Student: The target is 8-oxo-dGTP diphosphatase from Alphaproteobacteria: MFELMRTTKPKRRKSVFVSVLALQGSQEKILLSKRLKGKTFYSFWEFPGGKIENGETAKSALRREVYEELNIRIENTSLIPVAYSSYDHKEARLFIILYFCDRFKGQPKSCEGQKIQWIHLMKIKNLLMPPANKVLTNALENFLILKKPSTRR

The starting design is an 87-residue minibinder: SLERARRILEASGESGAAERAEFARRLPPSREGNLRRIEEVLREIERRLAREFGPERISPEIRELIREFLEIERRGMVAFLDALAER

Predicted starting complex, target first:
Amino acid sequence: MFELMRTTKPKRRKSVFVSVLALQGSQEKILLSKRLKGKTFYSFWEFPGGKIENGETAKSALRREVYEELNIRIENTSLIPVAYSSYDHKEARLFIILYFCDRFKGQPKSCEGQKIQWIHLMKIKNLLMPPANKVLTNALENFLILKKPSTRR
Amino acid sequence: SLERARRILEASGESGAAERAEFARRLPPSREGNLRRIEEVLREIERRLAREFGPERISPEIRELIREFLEIERRGMVAFLDALAER
């Protein structure tokens, strides 16, 4: 009886929310991380961040995750929303929001065994990344072009 | 330019792509009309996101997240209008 009820319900009922960061350093390089062997998607590049837990805003989750992963501190007022994307993964629908930030305290370091690297924006689109990150990378590039000084907007 | 404007609309990702494409297809002749149209499109996006998130009651934190998504969409559509006017 319970098995029948399970099979008649839509499989994608749960939403999962993820917050990730495009941290810009000197010379317009963006900090990315790469999973090492022994992890799912090892060798893939990704933006730092993670799941938004119950009771957290997207920005508070991001600040917690980047502190845990990179030992840096960032302020909500320095976070600019850039893009979002959604996709299905297993039995969940994931929503990812990308923030941009160019101000932080501390020096980024790998706190969880990941490789981290400052990568110039023009090189990022050639990296092996999960599909959702590629969409976010395209949006980041456009955001940074529009952010540069110009005579019009 | 038309090419720059197209790039701006496409860069916002797939989640709002259908609504953005519909916005771009039917532009009123005035900037005021276009801005009003953007608000209508944002309400459509908001309704769709609320349905996709599932529960009838959306937490304040998730409601704030929806507002962040809408701000991203608004900025993209405004930038699209500005790029068209540059030609």
């Amino acid at each position: 009886m319970f098995e029948l009820m399970r099979t008649t319900k839509p499989k994608r009922r749960k939403s999962v929310f993820v917050s990730v960061l495009a941290l810009q350093g000197s010379q317009e390089k963006i900090l990315l991380s790469k999973r090492l062997k022994g992890k799912t998607f090892y060798s893939f590049w990704e933006f730092p961040g993670g799941k938004i837990e119950n009771g957290e805003t997207a920005k508070s989750a991001l600040r917690r995750e980047v502190y845990e992963e990179l030992n840096i501190r960032i302020e909500n007022t320095s976070l600019i929303p850039v893009a979002y994307s959604s996709y299905d993964h297993k039995e969940a629908r994931l929503f990812i929001i990308l923030y941009f930030c160019d101000r932080f305290k501390g020096q980024p370091k790998s706190c969880e065994g990941q490789k981290i690297q400052w990568i110039h924006l023009m090189k990022i689109k050639n990296l092996l990344m999960p599909p959702a990150n590629k969409v976010l990378t395209n949006a980041l590039e456009n955001f940074l072009i529009l952010k540069k000084p110009s005579t019009r907007r | 330019s038309l090419e720059r404007a197209r790039r701006i609309l496409e860069a916002s990702g797939e989640s709002g792509a259908a609504e953005r494409a519909e916005f771009a297809r039917r532009l009123p002749p005035s900037r005021e009309g276009n801005l009003r149209r953007i608000e209508e499109v944002l309400r459509e996006i908001e309704r769709r996101l609320a349905r996709e998130f599932g529960p009838e009651r959306i937490s304040p934190e998730i409601r704030e997240l929806i507002r962040e998504f809408l701000e991203i969409e608004r900025r993209g559509m405004v930038a699209f209008l500005d790029a068209l006017a540059e030609r």

Where do they meet?

Tutor: The binder's fourth helix lies across the target's strands, meeting Phe17, Tyr84, Phe95 and Ile97, while its third helix reaches target Phe17, Arg93 and Phe95. All structures and binding outcomes here are computer predictions, not measurements. Each mutant is made from the best binder so far, called the template.

Student: What happens with leucine 65 to glutamine, isoleucine 72 to methionine and alanine 85 to aspartate?

Tutor: They are predicted to be very harmful, and no reliable pose emerges. In the template, Leu65 and Ile72 both rest on target Ile97. A polar amide and a longer, flexible chain may suit that greasy surface poorly.

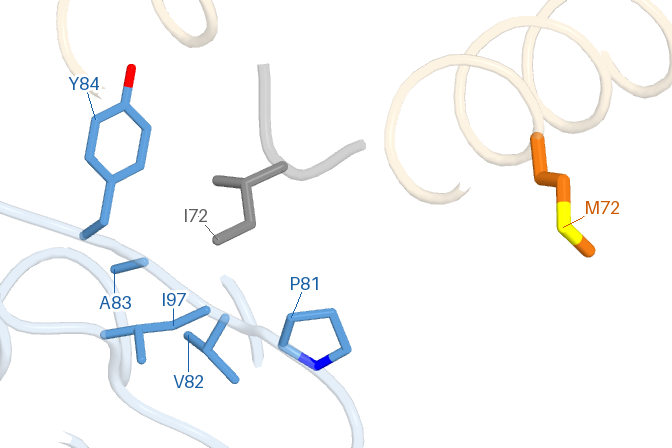
Isoleucine 72 to methionine, overlaid on the template's pose, with the old side chain gray, the new orange, and target residues including Tyr84 and Ile97 blue. In every panel, a dashed line is a polar contact in that particular model; some don't hold up in repeat predictions, and the text doesn't count them.

Student: And isoleucine 72 to phenylalanine with glutamate 86 to leucine?

Tutor: That mutant ranks far lower and cannot be placed confidently. Binder Glu86 has no steady contact to lose, whereas Ile72 fits against target residues Pro81 through Tyr84, where a ring may be too bulky.

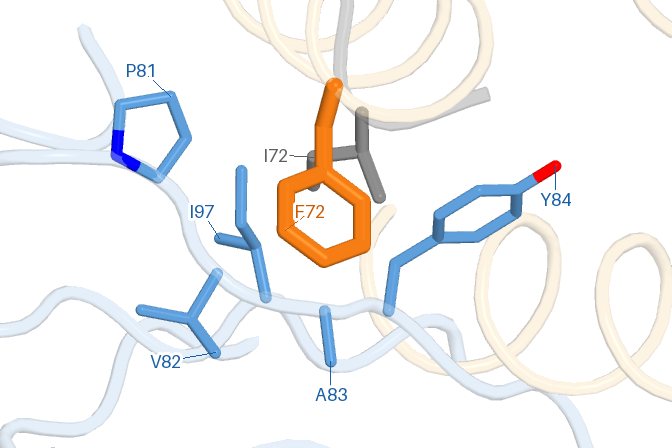
Isoleucine 72 to phenylalanine, overlaid on the template's pose by target Pro81, Tyr84 and Ile97.

Student: What about glycine 16 to alanine, glutamate 40 to aspartate and glutamate 68 to aspartate?

Tutor: Together they are predicted to impair binding. Binder Asp68 keeps the hydrogen bond to target Tyr99 and gains a salt bridge to Lys59. However, the pose shifts, separating binder Ser15 from target Tyr84 and binder Glu52 from target Arg93. No single change can be blamed.

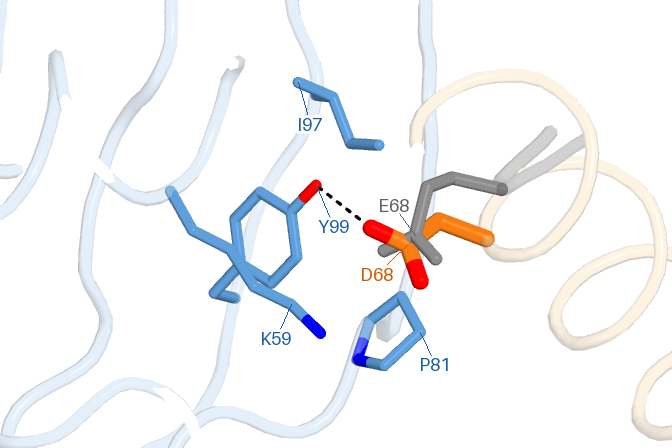
Glutamate 68 to aspartate, with target Lys59, Pro81 and Tyr99.

Student: Phenylalanine 53 to glutamine, glutamate 73 to phenylalanine and alanine 85 to valine?

Tutor: A large predicted loss, with no dependable pose. The changes remove a ring lying against target Phe17 and Phe95 and a carboxylate that hydrogen-bonds to target Tyr84. Either could matter.

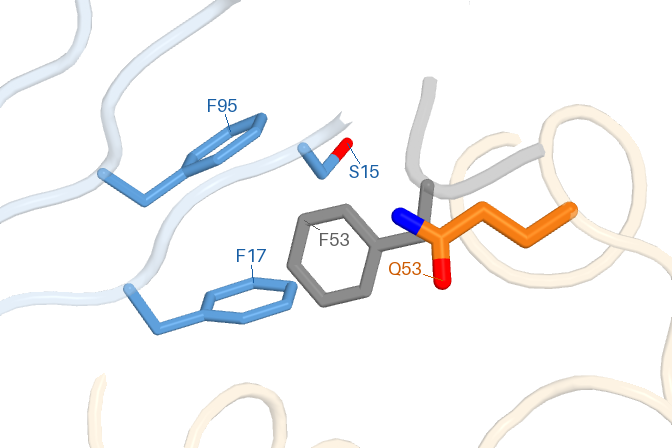
Phenylalanine 53 to glutamine, overlaid on the template's pose by target Phe17 and Phe95.

Student: How do isoleucine 8 to valine and glutamate 68 to proline fare?

Tutor: They are predicted to be severely damaging. Binder Pro68 still touches target Ile97 but cannot hydrogen-bond to Tyr99. Proline may also distort the helix, which would fit binder Glu61 leaving the target loop from Gly55 to Thr57.

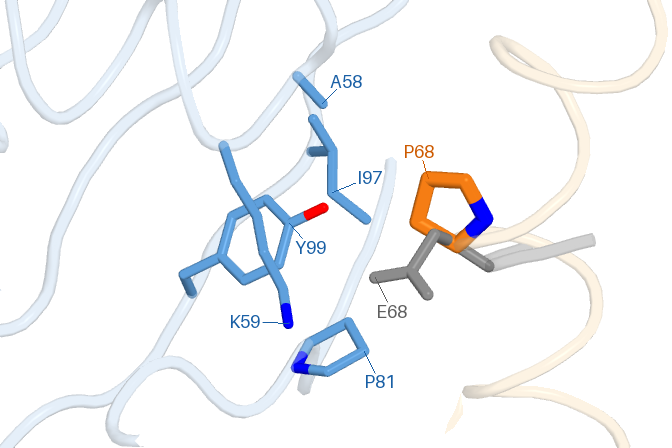
Glutamate 68 to proline, near target Ile97 and Tyr99.

Student: Phenylalanine 69 to leucine with arginine 75 to tyrosine?

Tutor: This ranks much lower. Binder Leu69 keeps target Tyr84 but falls short of Phe95 and Ile97. Binder Tyr75 replaces neither arginine's hydrogen bond to the target's Pro81 backbone nor its contact with Phe143, so both positions plausibly contribute.

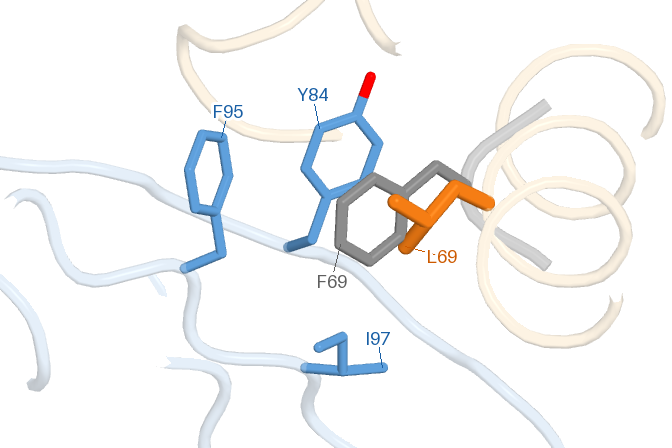
Phenylalanine 69 to leucine, with target Tyr84, Phe95 and Ile97.

Student: Suppose phenylalanine 69 to leucine comes with isoleucine 8 to arginine and glutamate 64 to aspartate?

Tutor: The set is predicted to be harmful. Binder Leu69 reaches target Tyr84 and Ile97 but again misses Phe95, and binder Asp64 only grazes target Thr57. Both shortened side chains seem to leave surface uncovered.

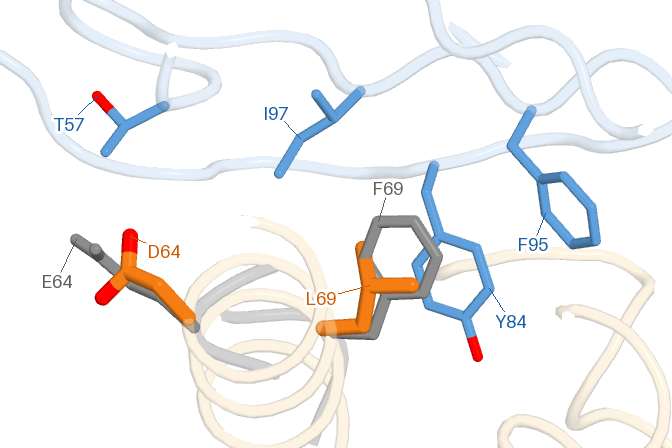
Phenylalanine 69 to leucine and glutamate 64 to aspartate, with target Thr57, Tyr84 and Phe95.

Student: And phenylalanine 69 to leucine, arginine 75 to asparagine and aspartate 82 to serine?

Tutor: A predicted loss. Binder Leu69 still lacks target Phe95, and binder Asn75 appears too short to reach arginine's partners. New polar links to target Lys59 and Asn142 apparently do not compensate.

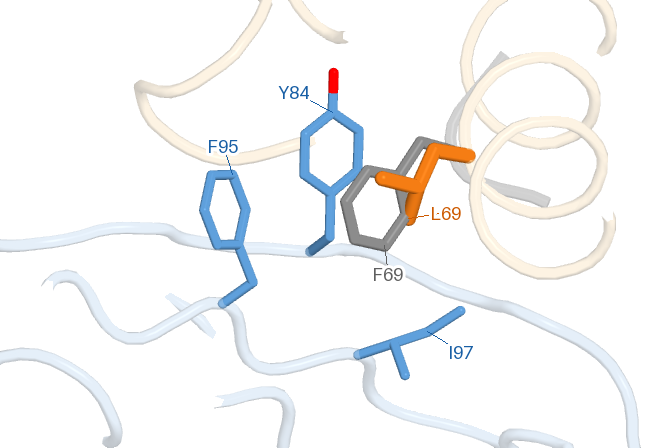
Phenylalanine 69 to leucine, beside target Tyr84, Phe95 and Ile97.

Student: What of glutamate 64 to histidine, arginine 75 to isoleucine and alanine 85 to glutamate?

Tutor: The mutant ranks lower. Binder His64 lets go of target Thr57, and binder Ile75 of target Pro81 and Phe143. A hydrocarbon side chain cannot donate arginine's hydrogen bond, which may explain part of the loss.

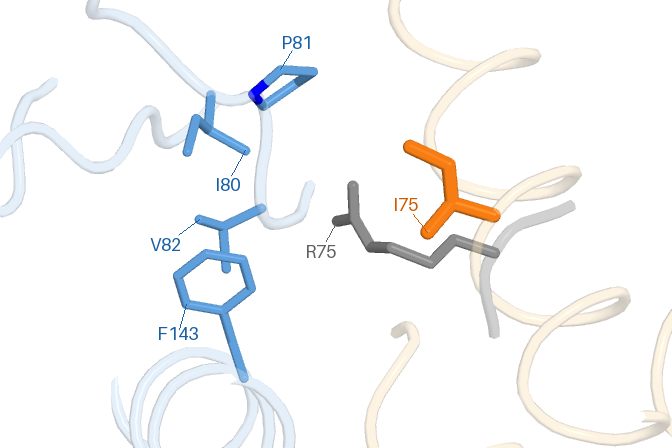
Arginine 75 to isoleucine, near target Pro81 and Phe143.

Student: Phenylalanine 53 to lysine with aspartate 82 to tyrosine?

Tutor: These are predicted to impair binding greatly, leaving the pose uncertain. Binder Asp82 has no regular partner, so the likelier cause is a charge replacing the ring beside target Phe17 and Phe95.

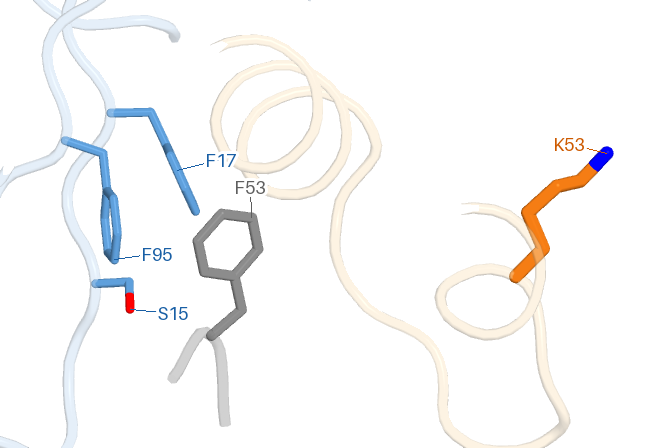
Phenylalanine 53 to lysine, overlaid on the template's pose by target Phe17 and Phe95.

Student: How about arginine 48 to glutamate, leucine 65 to methionine and phenylalanine 69 to tryptophan?

Tutor: A large predicted loss, without a trustworthy pose. The template's Leu65 and Phe69 share target Ile97. Their replacements remain hydrophobic, suggesting that shape matters too, though the charge reversal could also contribute.

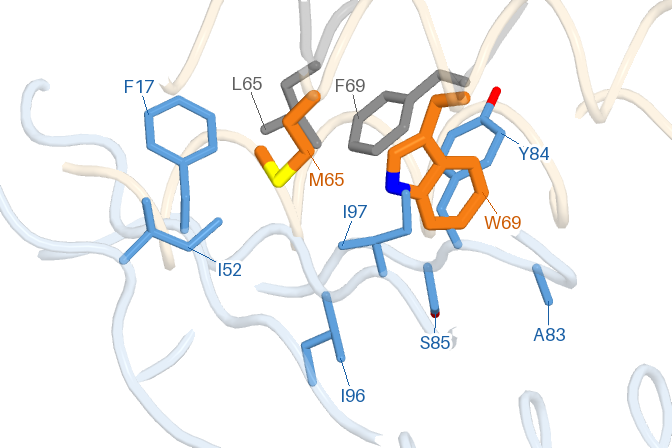
Phenylalanine 69 to tryptophan and leucine 65 to methionine, overlaid on the template's pose by target Phe17, Tyr84 and Ile97.

Student: Isoleucine 72 to phenylalanine, glutamate 73 to valine and alanine 79 to phenylalanine?

Tutor: This ranks far lower, and the binder sits differently. Its Phe72 moves to target Ser86, Tyr87 and Phe95, its Phe79 finds target Phe17 and Ile97, and its Val73 loses the hydrogen bond to target Tyr84. New hydrophobic contacts need not make up for the original fit.

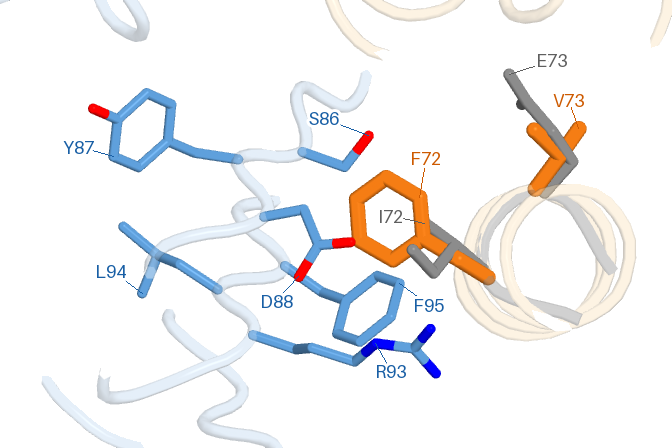
Isoleucine 72 to phenylalanine and glutamate 73 to valine, with the template overlaid on the new pose by target Ser86, Tyr87 and Phe95.

Student: What follows from glutamate 52 to leucine, phenylalanine 53 to tyrosine and glutamate 61 to leucine?

Tutor: They are predicted to be damaging. In a shifted pose, binder Leu52 lacks the salt bridge to target Arg93, and binder Tyr53 leaves target Phe17 and Phe95 for Pro10. Binder Leu61 settles on target Phe17 and Ile52, perhaps encouraging the shift.

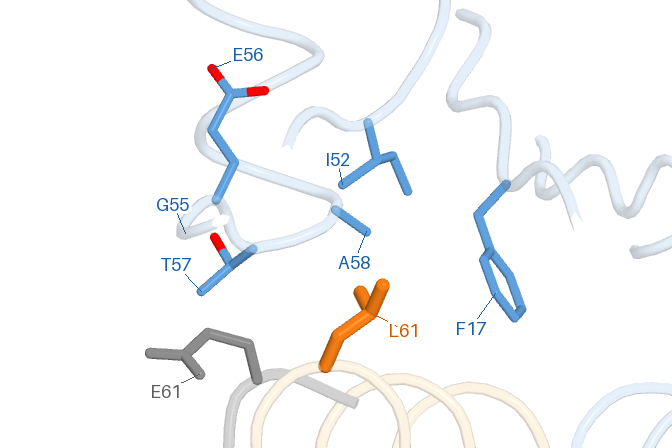
Glutamate 61 to leucine, with target Phe17, Ile52 and Thr57.

Student: Glutamate 68 to arginine with phenylalanine 69 to leucine?

Tutor: The pair is predicted to be very harmful, and its placement is unresolved. Besides losing the ring at binder position 69, it swaps target Tyr99's acidic partner for a positive charge that target Lys59 might repel.

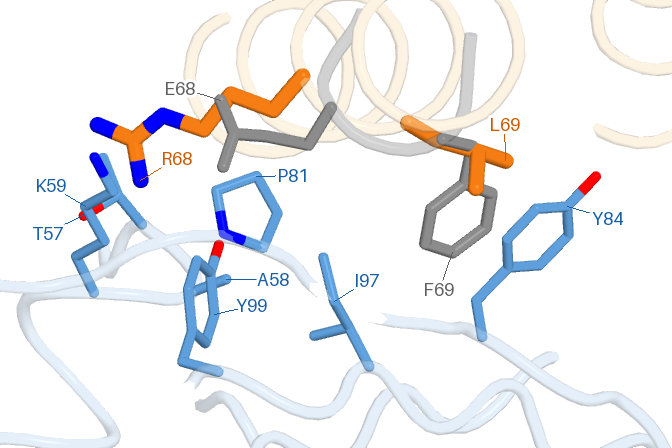
Phenylalanine 69 to leucine and glutamate 68 to arginine, overlaid on the template's pose by target Lys59, Tyr84 and Tyr99.

Student: And phenylalanine 53 to isoleucine, leucine 65 to threonine and glutamate 73 to arginine?

Tutor: That ranks much lower. Binder Ile53 retains target Phe17 and Phe95, but binder Thr65 loses target Phe17 and Ile97, and binder Arg73 loses target Tyr84. The contacts point toward those two changes without isolating either.

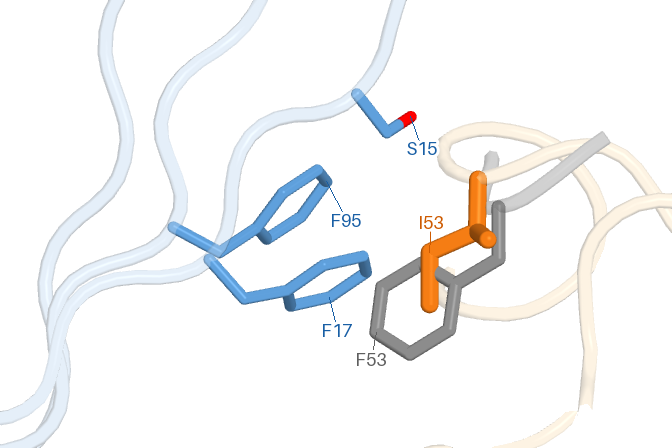
Phenylalanine 53 to isoleucine, with target Ser15, Phe17 and Phe95.

Student: Phenylalanine 53 to tyrosine with glutamate 73 to lysine?

Tutor: A large predicted loss, with no convincing pose. Tyrosine brings a hydroxyl to the target's Phe17 and Phe95 patch, and charged lysine cannot accept a hydrogen bond from target Tyr84. Both may be unfavorable. The starting design is still the template.

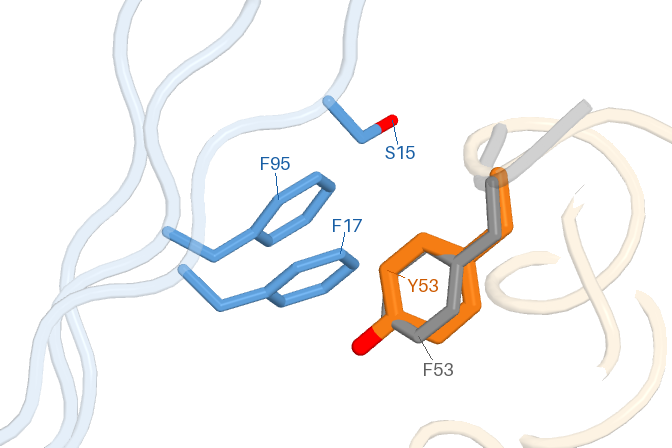
Phenylalanine 53 to tyrosine, near target Phe17 and Phe95.

Student: What about arginine 57 to asparagine with glutamate 68 to aspartate?

Tutor: They are predicted to improve binding, and both enter the template. Binder Asp68 trades target Ile97 for close contact with Pro81 and Tyr99, keeping the hydrogen bond. Binder Asn57 brushes target Ser15 and Phe17, where arginine has no steady contact, while the salt bridge to target Arg93 disappears. The shorter acid may fit more snugly, but it also appears in a lower-ranking mutant, so the credit belongs to the pair.

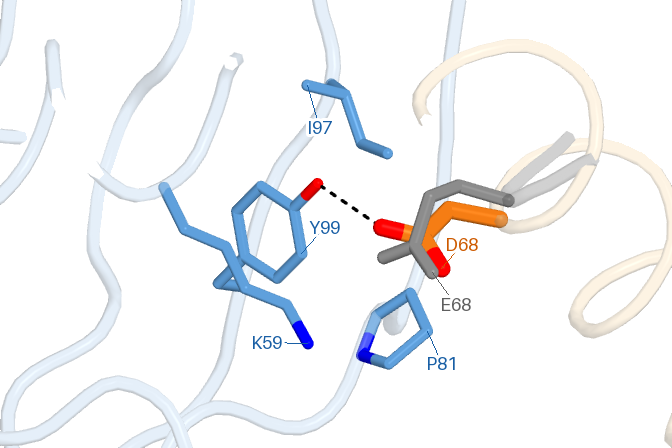
Glutamate 68 to aspartate, beside target Pro81, Ile97 and Tyr99.

Student: And serine 15 to aspartate, alanine 50 to glutamate and methionine 77 to leucine?

Tutor: A predicted gain over the new template, so all three are kept. Where binder Ser15 touches only target Tyr84, Asp15 extends to target Ser85 and Ser86, hydrogen-bonding to the latter's backbone and side chain. Binder Ala11 loses target Asn142. Since binder Glu50 and Leu77 make no lasting contact, the carboxylate at 15 is the likeliest explanation, though it is not tested alone.

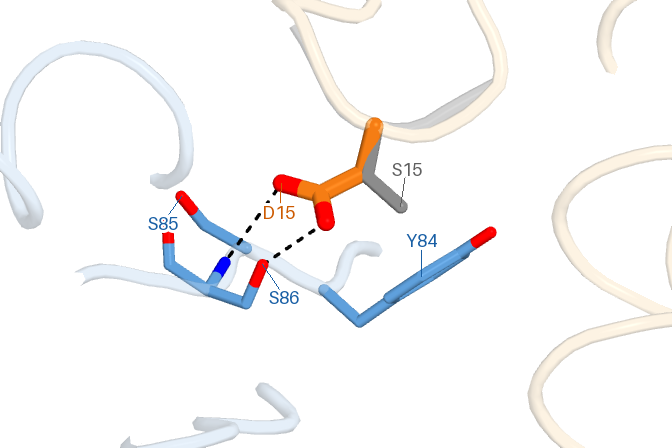
Serine 15 to aspartate, with target Tyr84, Ser85 and Ser86.

Student: Which design ranks highest overall?

Tutor: That mutant, which carries Asp15, Glu50, Asn57, Asp68 and Leu77 and has a confidently predicted interface: SLERARRILEASGEDGAAERAEFARRLPPSREGNLRRIEEVLREIERRLEREFGPENISPEIRELIRDFLEIERRGLVAFLDALAER

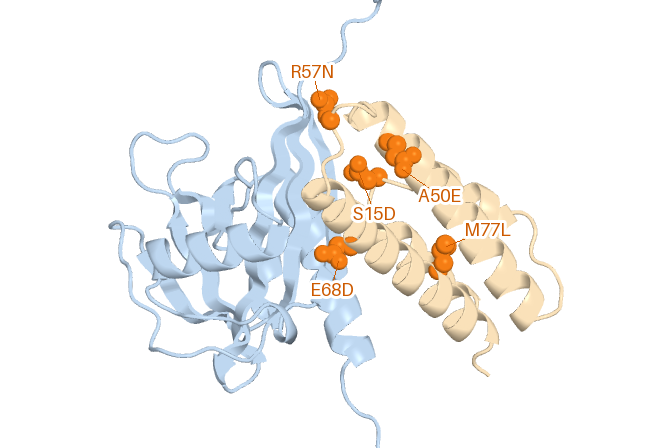
The final complex, with the target pale blue, the binder pale orange and side chains that differ from the start as orange spheres.

Student: So what does this target want from a binder?

Tutor: The predictions favor a closely fitted hydrophobic center, with binder Phe53 and Phe69 against the target's aromatic rings and aliphatic Leu65 and Ile72 around target Ile97.

Around it, they favor polar side chains with the reach to meet a partner: binder Asp15 for target Ser86, Asp68 for target Tyr99, Glu73 for target Tyr84 and Arg75 for the target's Pro81 backbone. Binder Glu52 pairs with target Arg93 in the final model, although one gain comes without that bridge.

Because the changes come in groups, each rule is an inference. Still, the predictions argue against polar replacements at binder positions 53 and 65, a smaller or larger side chain at 69, a ring at 72, proline or positive charge at 68, and giving up the hydrogen bonds at 73 and 75.